The target was a DUF4440 domain-containing protein from Bacillota, and the binder was a nanobody of 121 residues. All structures and effects on binding below came from a prediction model, so they are presumably reasonable guesses but were never measured.

Target sequence: MKEKILTLEKNLYKLEYISNKEWLEKIIDNNFSECGKSGYLFYKKDTIESLLECTEDRPIKIYNYEYKKIDEKTYLVHYITKSQDKIYYRTSIWINNLELKLLYHQATEFHEKIDLIEY

Starting nanobody: QVQLVESGGGSVQAGGSLRLSCAASGYSISTYATAWFRQAPGKGDERVAVIFSISGKANYADSVKGRFTISQDNAKNTVYLQMNSLKPEDTALYYCASHPPSEFADGDRNWGQGTQVTVSS

Folding the sequences together gives this model.
């Protein structure tokens, strides 16, 4: 499960996957929400439409990946991404009922000095 | 240099109309989603409308649905907000922003300075 979720998180930054509406509809939970740089909540519909607007691949790497099973069906992950000289601490919640689906994502600008370990 | 410049704000009586413009420079609006936000006195920011340039879809806040219309003119590199049936509660600083919704998109956000709309009862 740890490696499966890491792969899904990586794929969310790859043009090949985020240009596929059917894949996005499959892996994102209907109750999904996210919040980050804008300070606003966005929901599944907004997230999918935003990702479909991406036309170029992005060299985003995942650093300091942490994984915890918090109950029978629920997984919490943390990781760091770097973009334009800023570092973001990210949190995702995944639920595995019948299918593994992304329920929540948070990105927060990270100000601590830390060693980045690529995963 | 990326810039967003809002215009078309002003004072209007309740029931009136205004058309706001968001003129973009330094990038093409056809490659970005664009949203209108408003900040009323004593309230947090509210996203009133968003237009997704590739799909052409628009989404609206419930508070403005049926009264406001977002549109874009790629030739003028400009996004519009047509505001009809204005109410005093629509009084706010209105501003536009590019690339607002998904943290997985991982792009820059650009914000305008805003244009004031004041609706008198």
């Amino acid at each position: 499960m740890k490696e499966k979720i890491l792969t899904l998180e990586k794929n969310l930054y790859k043009l090949e996957y985020i240009s596929n509406k059917e894949w996005l509809e499959k892996i994102i939970d209907n109750n999904f929400s996210e919040c980050g740089k804008s300070g606003y909540l966005f929901y599944k519909k907004d997230t999918i439409e935003s990702l479909l607007e991406c036309t170029e691949d992005r060299p985003i790497k995942i650093y300091n990946y942490e994984y915890k099973k918090i109950d029978e069906k629920t997984y919490l992950v943390h990781y760091i991404t770097k973009s334009q000289d800023k570092i973001y601490y990210r949190t995702s919640i995944w639920i595995n009922n019948l299918e593994l689906k992304l329920l929540y994502h948070q990105a927060t600008e990270f100000h601590e000095k830390i060693d980045l370990i690529e995963y | 240099q990326v810039q967003l410049v809002e215009s078309g704000g002003g004072s209007v009586q309740a029931g009136g109309s205004l058309r706001l413009s968001c003129a973009a420079s330094g990038y093409s609006i056809s490659t970005y989603a664009t949203a209108w936000f408003r900040q009323a006195p004593g309230k947090g920011d509210e996203r009133v409308a968003v237009i997704f340039s590739i799909s052409g879809k628009a989404n609206y806040a419930d508070s403005v649905k049926g009264r406001f219309t977002i549109s874009q003119d790629n030739a003028k590199n400009t996004v519009y907000l047509q505001m009809n049936s204005l109410k005093p509660e629509d009084t706010a600083l209105y501003y536009c922003a590019s690339h607002p919704p998904s943290e997985f998109a991982d792009g820059d956000r650009n914000w305008g300075q805003g244009t004031q709309v004041t609706v008198s009862s």

The site spanned helices, strands and a loop of the target. Initially the nanobody's CDR2 lay along the helix running through Lys45 to Glu53, and its framework met the loop residues Tyr40 and Phe42. CDR3 reached past Glu34 toward Leu12, Tyr13, Leu102 and His105. Numbering is sequential along each chain, not an antibody scheme. Each step was compared with the working design, the best one up to that point.

## Step 1: positions 57, 101 and 105

Lys57Arg/Pro101Ala/Ala105Leu, in CDR2 and CDR3, raised predicted affinity and became the working design. Lys57 had paired with target Glu49 but sat near the like-charged Lys21. Arg57 instead formed a salt bridge with Asp46, hydrogen-bonded to the Leu41 backbone and rested against Tyr43. Ala101 kept proline's contacts with Phe42 and Asp46 and made a backbone hydrogen bond to Ser50. Leu105 gave up alanine's backbone bond to Arg58, but its larger nonpolar side chain reached Ser50, Leu51 and Cys54. The whole pose shifted too, so no single mutation could be credited.

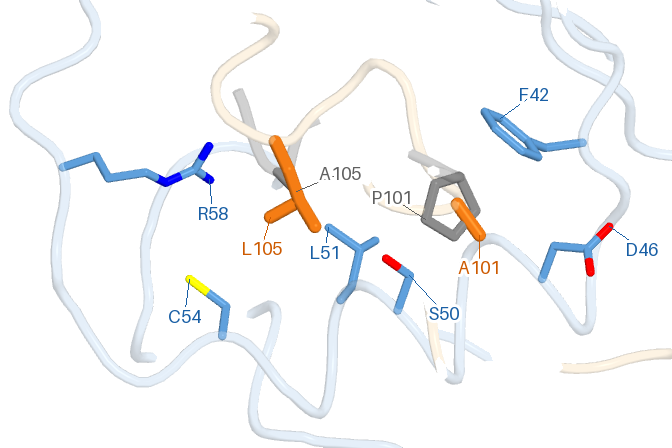
Pro101Ala and Ala105Leu near target Phe42, Asp46, Ser50, Leu51 and Cys54, with old side chains gray, new ones orange and target residues blue. Here and below, any dashes link polar atoms that lie close in one sampled model; the text counts only contacts that most of the models share.

## Step 2: positions 54, 104 and 107

With Ile54Tyr/Phe104Lys/Gly107Ser, computed binding went down. In CDR3, Phe104 had nestled among target Leu12, Tyr13, Glu34, Leu102 and His105. Lys104 found a salt bridge to Glu9 but lost Leu102 and the backbone bond to Arg58, possibly a poor trade in largely nonpolar surroundings. Tyr54 lost contact with Asp46, while Ser107 added a backbone bond to Lys37.

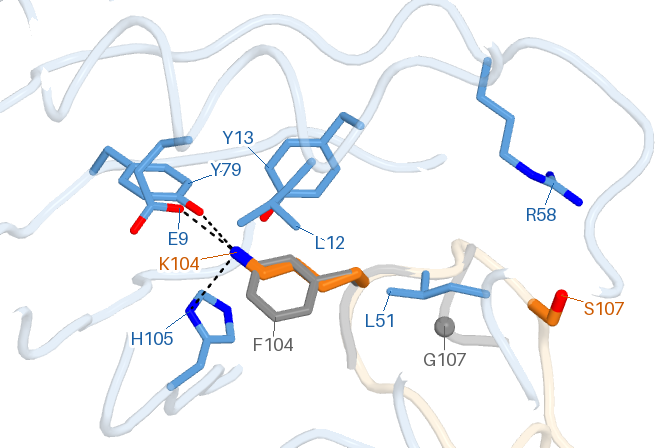
Phe104Lys and Gly107Ser with target Glu9, Leu12, Tyr13 and His105.

## Step 3: position 104

Phe104Ala underperformed badly in silico. The model could not place the binder reliably, so new contacts could not be read. A methyl group presumably left empty the pocket that the ring had filled between target Leu12, Tyr13 and Leu102.

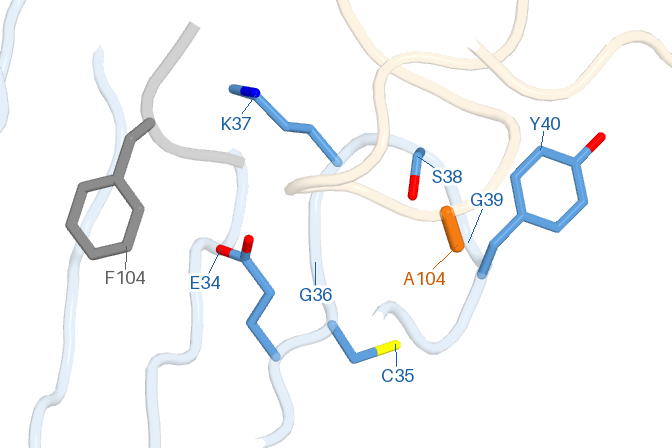
Phe104Ala laid onto the earlier design's pose, with target residues Glu34 through Tyr40.

## Step 4: position 101

Predicted affinity was far lower for Ala101Arg, and no trustworthy pose emerged. Ala101 had sat close against target Phe42 and Asp46. Arginine was probably too long for that space, even with an acid nearby.

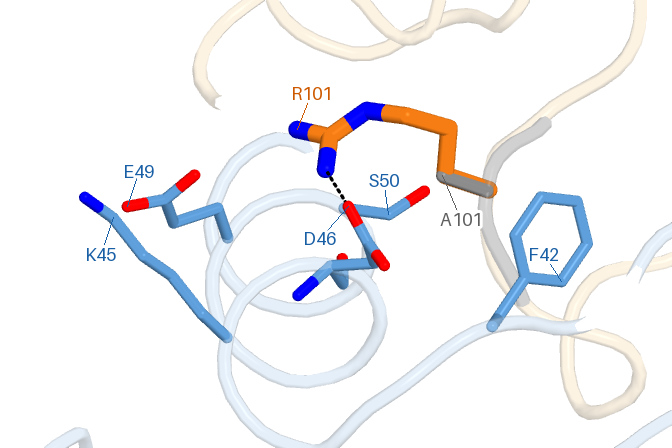
Ala101Arg beside target Phe42, Asp46, Glu49 and Ser50.

## Step 5: position 57

Arg57Asp lowered computed binding. The salt bridge to target Asp46, the bond to the Leu41 backbone and the contact with Tyr43 all disappeared, and Asp57 lay near the like-charged Glu49. This acidic face of the helix appeared to suit a positive partner.

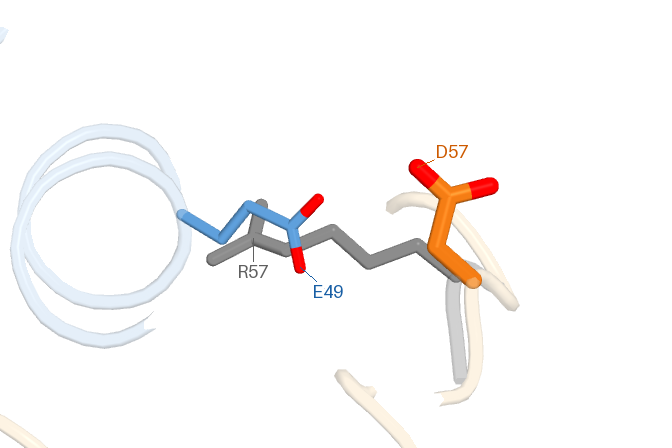
Arg57Asp near target Glu49, with the old binder laid onto the new pose.

## Step 6: positions 101, 104 and 108

The CDR3 mutations Ala101Val/Phe104Tyr/Asp108Val underperformed the working design in silico. Tyr104 stayed in the pocket and added hydrogen bonds to target Glu9, Ser92 and His105, and Val108 settled against Gln84. Val101 touched Ser50 but lost the backbone bond to it, while binder Ala33 left Tyr40 and Phe42. Crowding at 101 or the cost of burying a hydroxyl may have outweighed the new bonds.

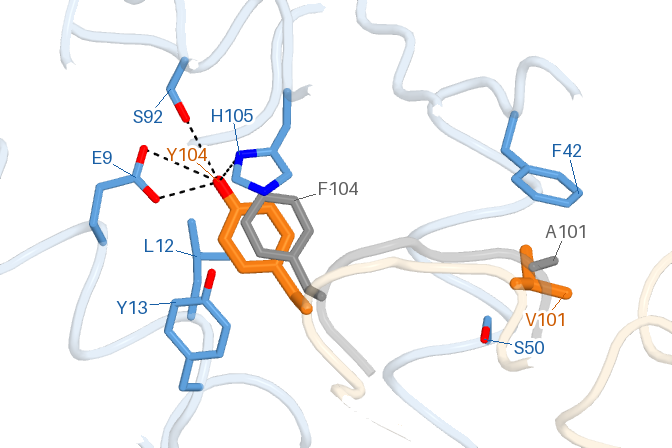
Phe104Tyr and Ala101Val with target Glu9, Tyr13, Phe42, Ser50, Ser92 and His105.

## Step 7: position 55

Ser55His, in CDR2, gave lower predicted affinity. Serine and histidine alike only grazed target Asp46, so the contacts did not explain the loss.

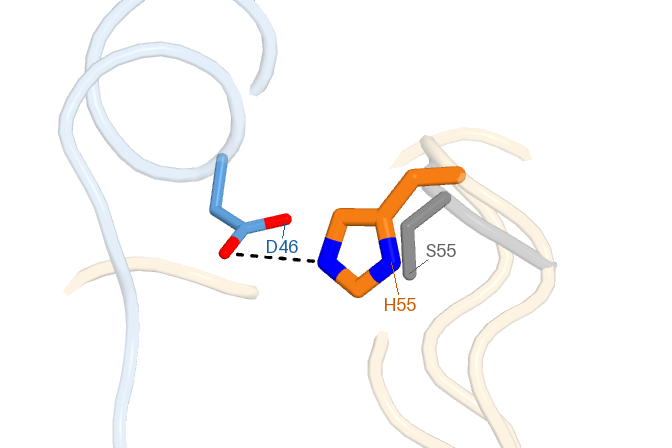
Ser55His next to target Asp46.

## Step 8: position 104

Computed binding fell sharply with Phe104Asp, and the model found no dependable arrangement. Aspartate removed the ring and offered a negative charge to a leucine-lined pocket bordered by target Glu9 and Glu34. Both lost packing and repulsion were plausible causes.

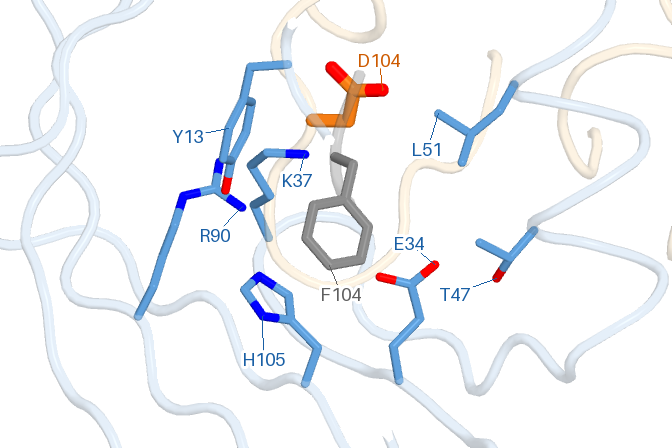
Phe104Asp laid onto the earlier design's pose, with target Tyr13, Glu34, Leu51 and His105.

## Step 9: position 54

Ile54Ala outperformed the working design in silico and replaced it. Isoleucine had leaned on target Lys45, Asp46 and Glu49, whereas alanine touched only Glu49. Binder Ser55 now hydrogen-bonded to Asp46, and Arg109 to Tyr40, though Ala33 lost Phe42. Taking a bulky hydrophobic group off this charged surface may have let CDR2 settle more comfortably.

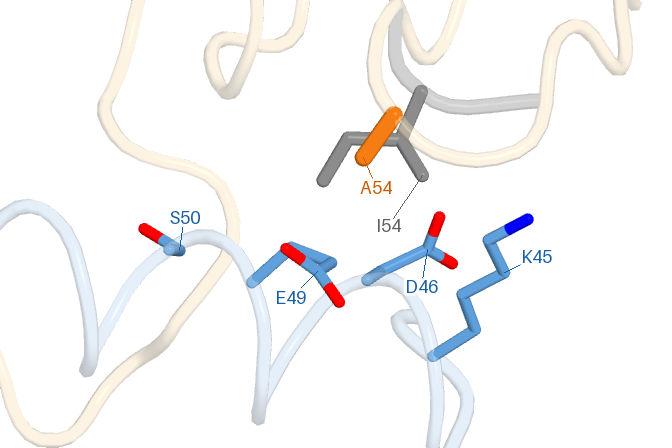
Ile54Ala against target Lys45, Asp46, Glu49 and Ser50.

## Step 10: positions 52, 103 and 108

For Phe52Asn/Glu103Asp/Asp108Glu, predicted affinity was lower. In CDR3, Glu103 had hydrogen-bonded to the backbone of target Gly36, Lys37 and Ser38 and formed a salt bridge with Lys37. The shorter Asp103 lost Ser38 and the salt bridge, and sat near the negative Glu34. In CDR2, Asn52 kept Phe42 but lost the aromatic contact with Tyr40. Either change could have mattered, while position 108 remained only marginally in touch with Gln84.

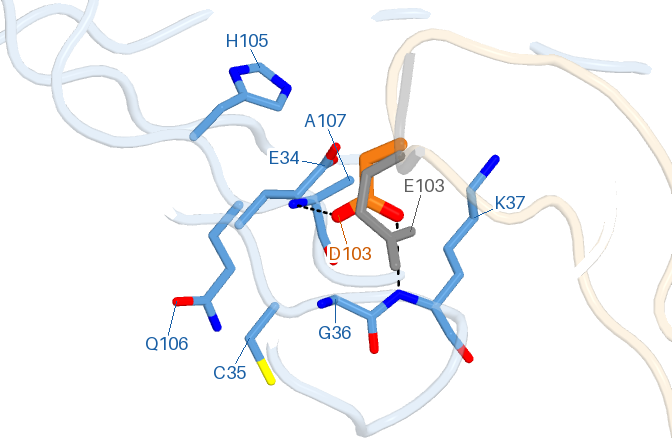
Glu103Asp with target Glu34, Gly36, Lys37 and Ala107.

## Step 11: positions 33 and 99

Ala33Val/His99Glu sent computed binding up by a large margin and was carried forward. In CDR1, Val33 extended alanine's contact with target Tyr40 to Phe42. In CDR3, Glu99 kept histidine's contact with Ser38 and added Tyr40. Closer packing around these aromatic rings probably helped, although the two mutations were not separated. The gain came even though binder Glu103 lost its salt bridge to Lys37, and Arg109 its bond to Tyr40.

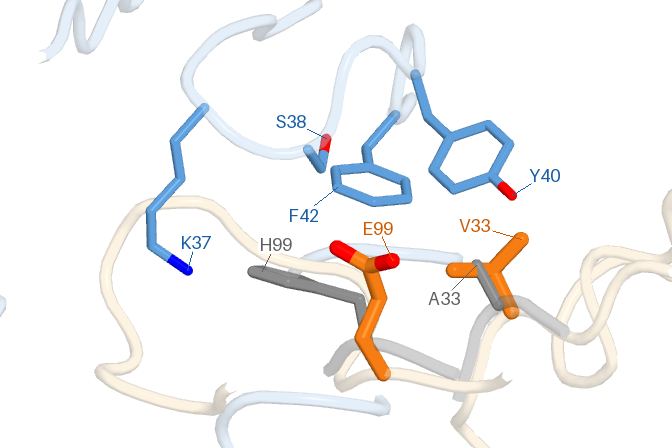
His99Glu and Ala33Val with target Lys37, Ser38, Tyr40 and Phe42.

## Step 12: positions 55 and 104

Ser55Ile/Phe104Trp left predicted affinity much lower. Ile55 touched target Asp46 and Glu49 but could not replace serine's hydrogen bond to Asp46. Trp104 stayed in the pocket and reached Glu9, yet lost the backbone bond to Arg58, and binder Val33 came away from Tyr40. The larger ring may have displaced the loop, but the change at 55 could also have been responsible.

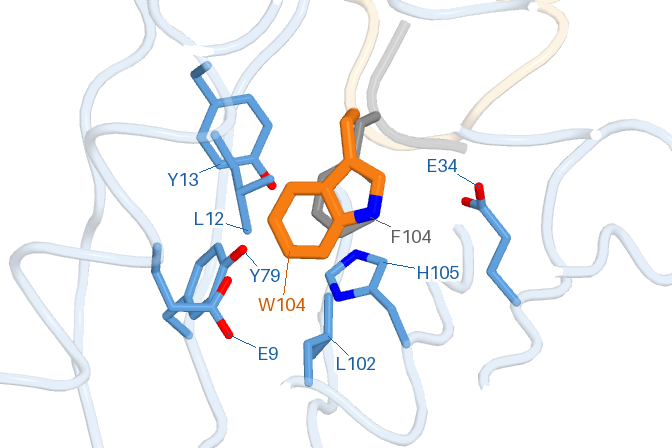
Phe104Trp among target Glu9, Leu12, Tyr13, Leu102 and His105.

## Step 13: positions 31, 33 and 104

Thr31Arg/Val33Glu/Phe104Leu underperformed by a wide margin in silico, and its placement was too uncertain to interpret. In CDR1, Thr31 had touched target Glu49 and Glu53, and Val33 had covered Tyr40 and Phe42. Putting a charge against those rings was one possible cause, but the long arginine and the smaller pocket residue could not be excluded.

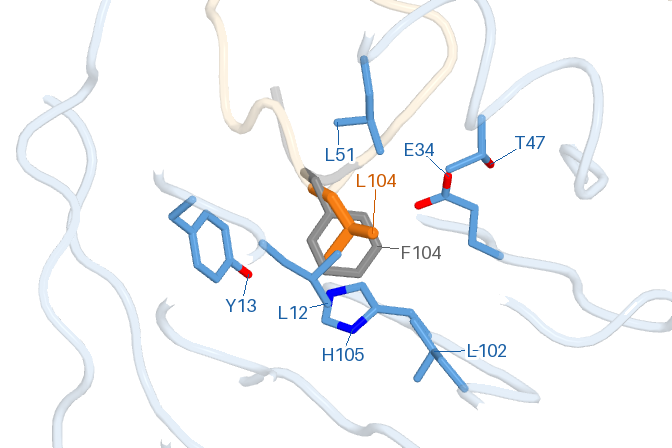
Phe104Leu with target Leu12, Tyr13, Leu51, Leu102 and His105.

## Step 14: position 31

Thr31Ala left computed binding about the same and was not kept. Alanine lost target Glu49, retained Glu53 and made a backbone bond to Ser50. The threonine side chain seemed dispensable.

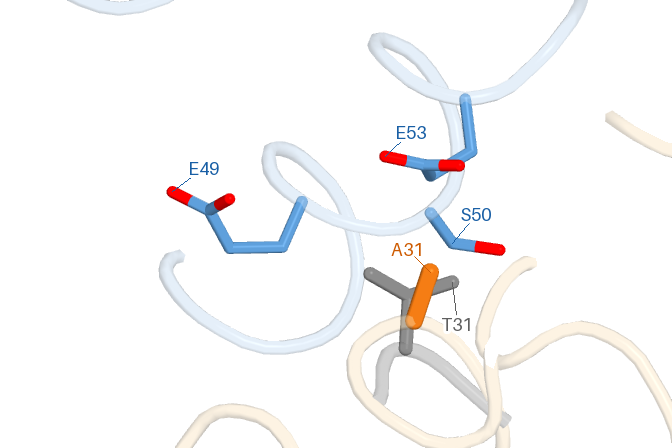
Thr31Ala near target Glu49, Ser50 and Glu53.

## Step 15: positions 33, 54 and 103

Predicted affinity dropped with Val33Ala/Ala54Val/Glu103Ala. Ala103 kept the main-chain bonds to target Glu34 and Arg90 but lost glutamate's hold on the loop from Gly36 to Ser38. Val54 restored bulk against Lys45 and Asp46, and binder Ser55 lost its bond to Asp46, echoing the earlier isoleucine. Ala33 still touched both aromatic rings. The contacts cast most suspicion on 103 and 54, without isolating either.

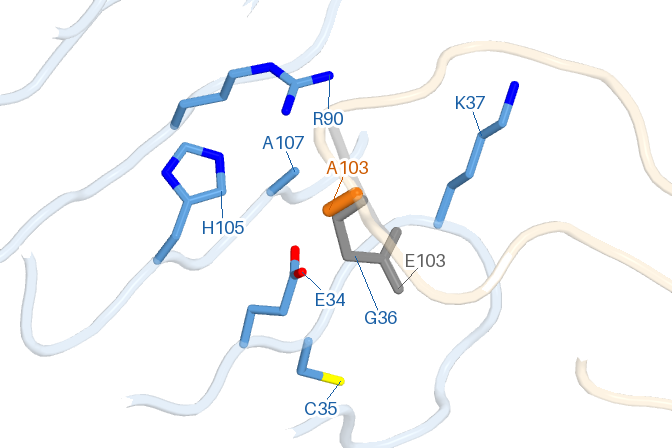
Glu103Ala with target Glu34, Gly36, Lys37 and Arg90.

## Step 16: position 107

Gly107Asp, in CDR3, performed on a par with the working design in silico and was not adopted. Glycine had only brushed target Lys37. Aspartate made a backbone bond to it but no salt bridge, so the added charge apparently contributed little.

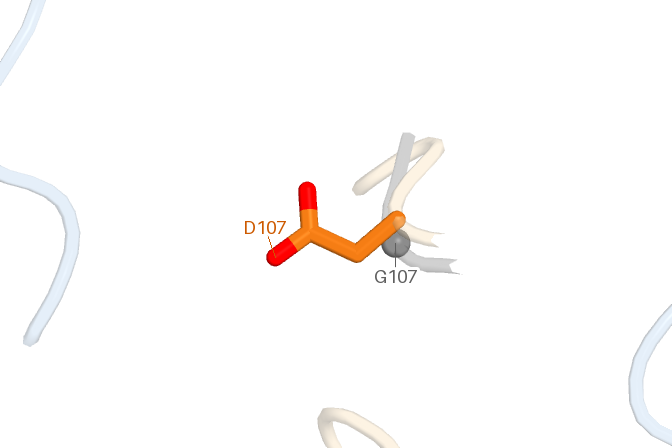
Gly107Asp, with no target residue close enough to be drawn.

## Step 17: positions 31, 33 and 50

Computed binding went down steeply for Thr31Gly/Val33Glu/Val50Pro. Glu33 kept target Phe42 but lost Tyr40, and Gly31 exchanged its contacts with Glu49 and Glu53 for a backbone bond to Ser50. Pro50 still touched Tyr40, though proline may have strained the start of CDR2. Binder Glu103 and Arg109 also lost bonds to the target loop. Val33Glu had now featured in two large losses, which was suggestive, but it was never tested alone.

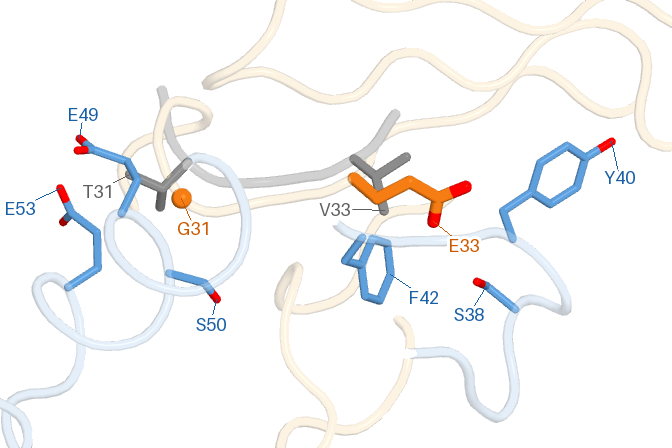
Thr31Gly and Val33Glu with target Tyr40, Phe42, Ser50 and Glu53.

## Step 18: positions 101 and 104

With Ala101Ser/Phe104Leu, predicted affinity was essentially unchanged, and the working design stood. Ser101 kept alanine's contacts and added a hydrogen bond to the backbone of target Asp46. Leu104 lost Leu12, Glu34 and Leu102 but gained Leu51, while keeping Tyr13, His105 and the bond to Arg58. Leucine therefore seemed an acceptable filler, unless serine masked a cost, which pointed toward the CDR1 mutations as the trouble in step 13.

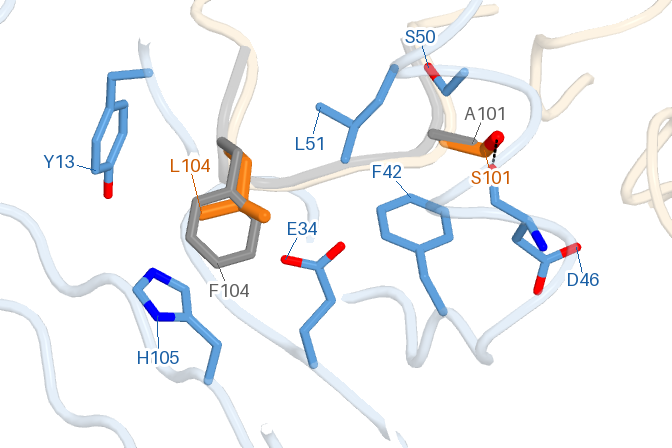
Phe104Leu and Ala101Ser with target Tyr13, Phe42, Asp46, Leu51 and His105.

## The final design

The best design came from step 11 and carried Ala33Val/Ile54Ala/Lys57Arg/His99Glu/Pro101Ala/Ala105Leu. Its predicted affinity was far higher than that of the starting nanobody, and its interface was modelled with confidence.

Final nanobody: QVQLVESGGGSVQAGGSLRLSCAASGYSISTYVTAWFRQAPGKGDERVAVIFSASGRANYADSVKGRFTISQDNAKNTVYLQMNSLKPEDTALYYCASEPASEFLDGDRNWGQGTQVTVSS

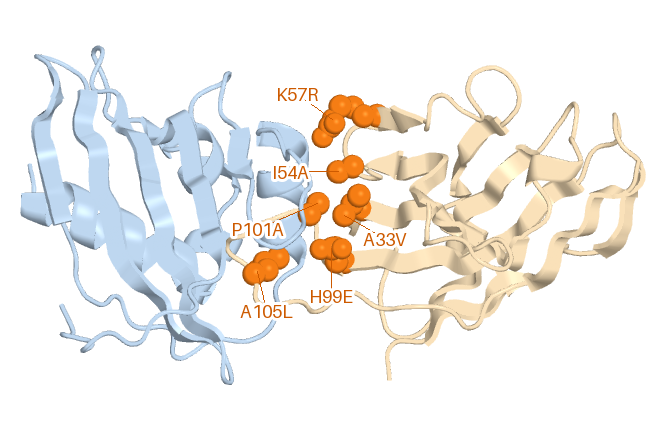
The whole final complex, with the target pale blue, the binder pale orange and side chains that differ from the start as orange spheres.

## What the predictions favored

In CDR3, the predictions favored a sizeable hydrophobic residue at 104, in the target pocket formed by Leu12, Tyr13, Leu102 and His105. Phenylalanine served, as did leucine alongside Ser101. Alanine and aspartate were highly unfavorable, and lysine, tyrosine and tryptophan appeared only in combinations that lost ground. Position 101 suited a small side chain such as alanine or serine, and did not tolerate arginine. The best design also kept Glu103 against the target's Gly36 to Ser38 loop and Leu105 against Leu51 and Cys54, though neither was tested alone.

Around target Tyr40 and Phe42, the model preferred close, mostly nonpolar cover from binder Val33, Val50 and Phe52, with Glu99 alongside. Glutamate at 33 looked worth avoiding.

Along the helix bearing target Asp46 and Glu49, it favored arginine over aspartate at binder position 57, alanine over bulkier residues at 54, and serine at 55. Positions 31 and 107 each accepted a substitution with little effect. Additional hydrogen bonds or salt bridges were no guarantee of higher predicted affinity, and side chains whose size and polarity matched their surroundings appeared to matter more.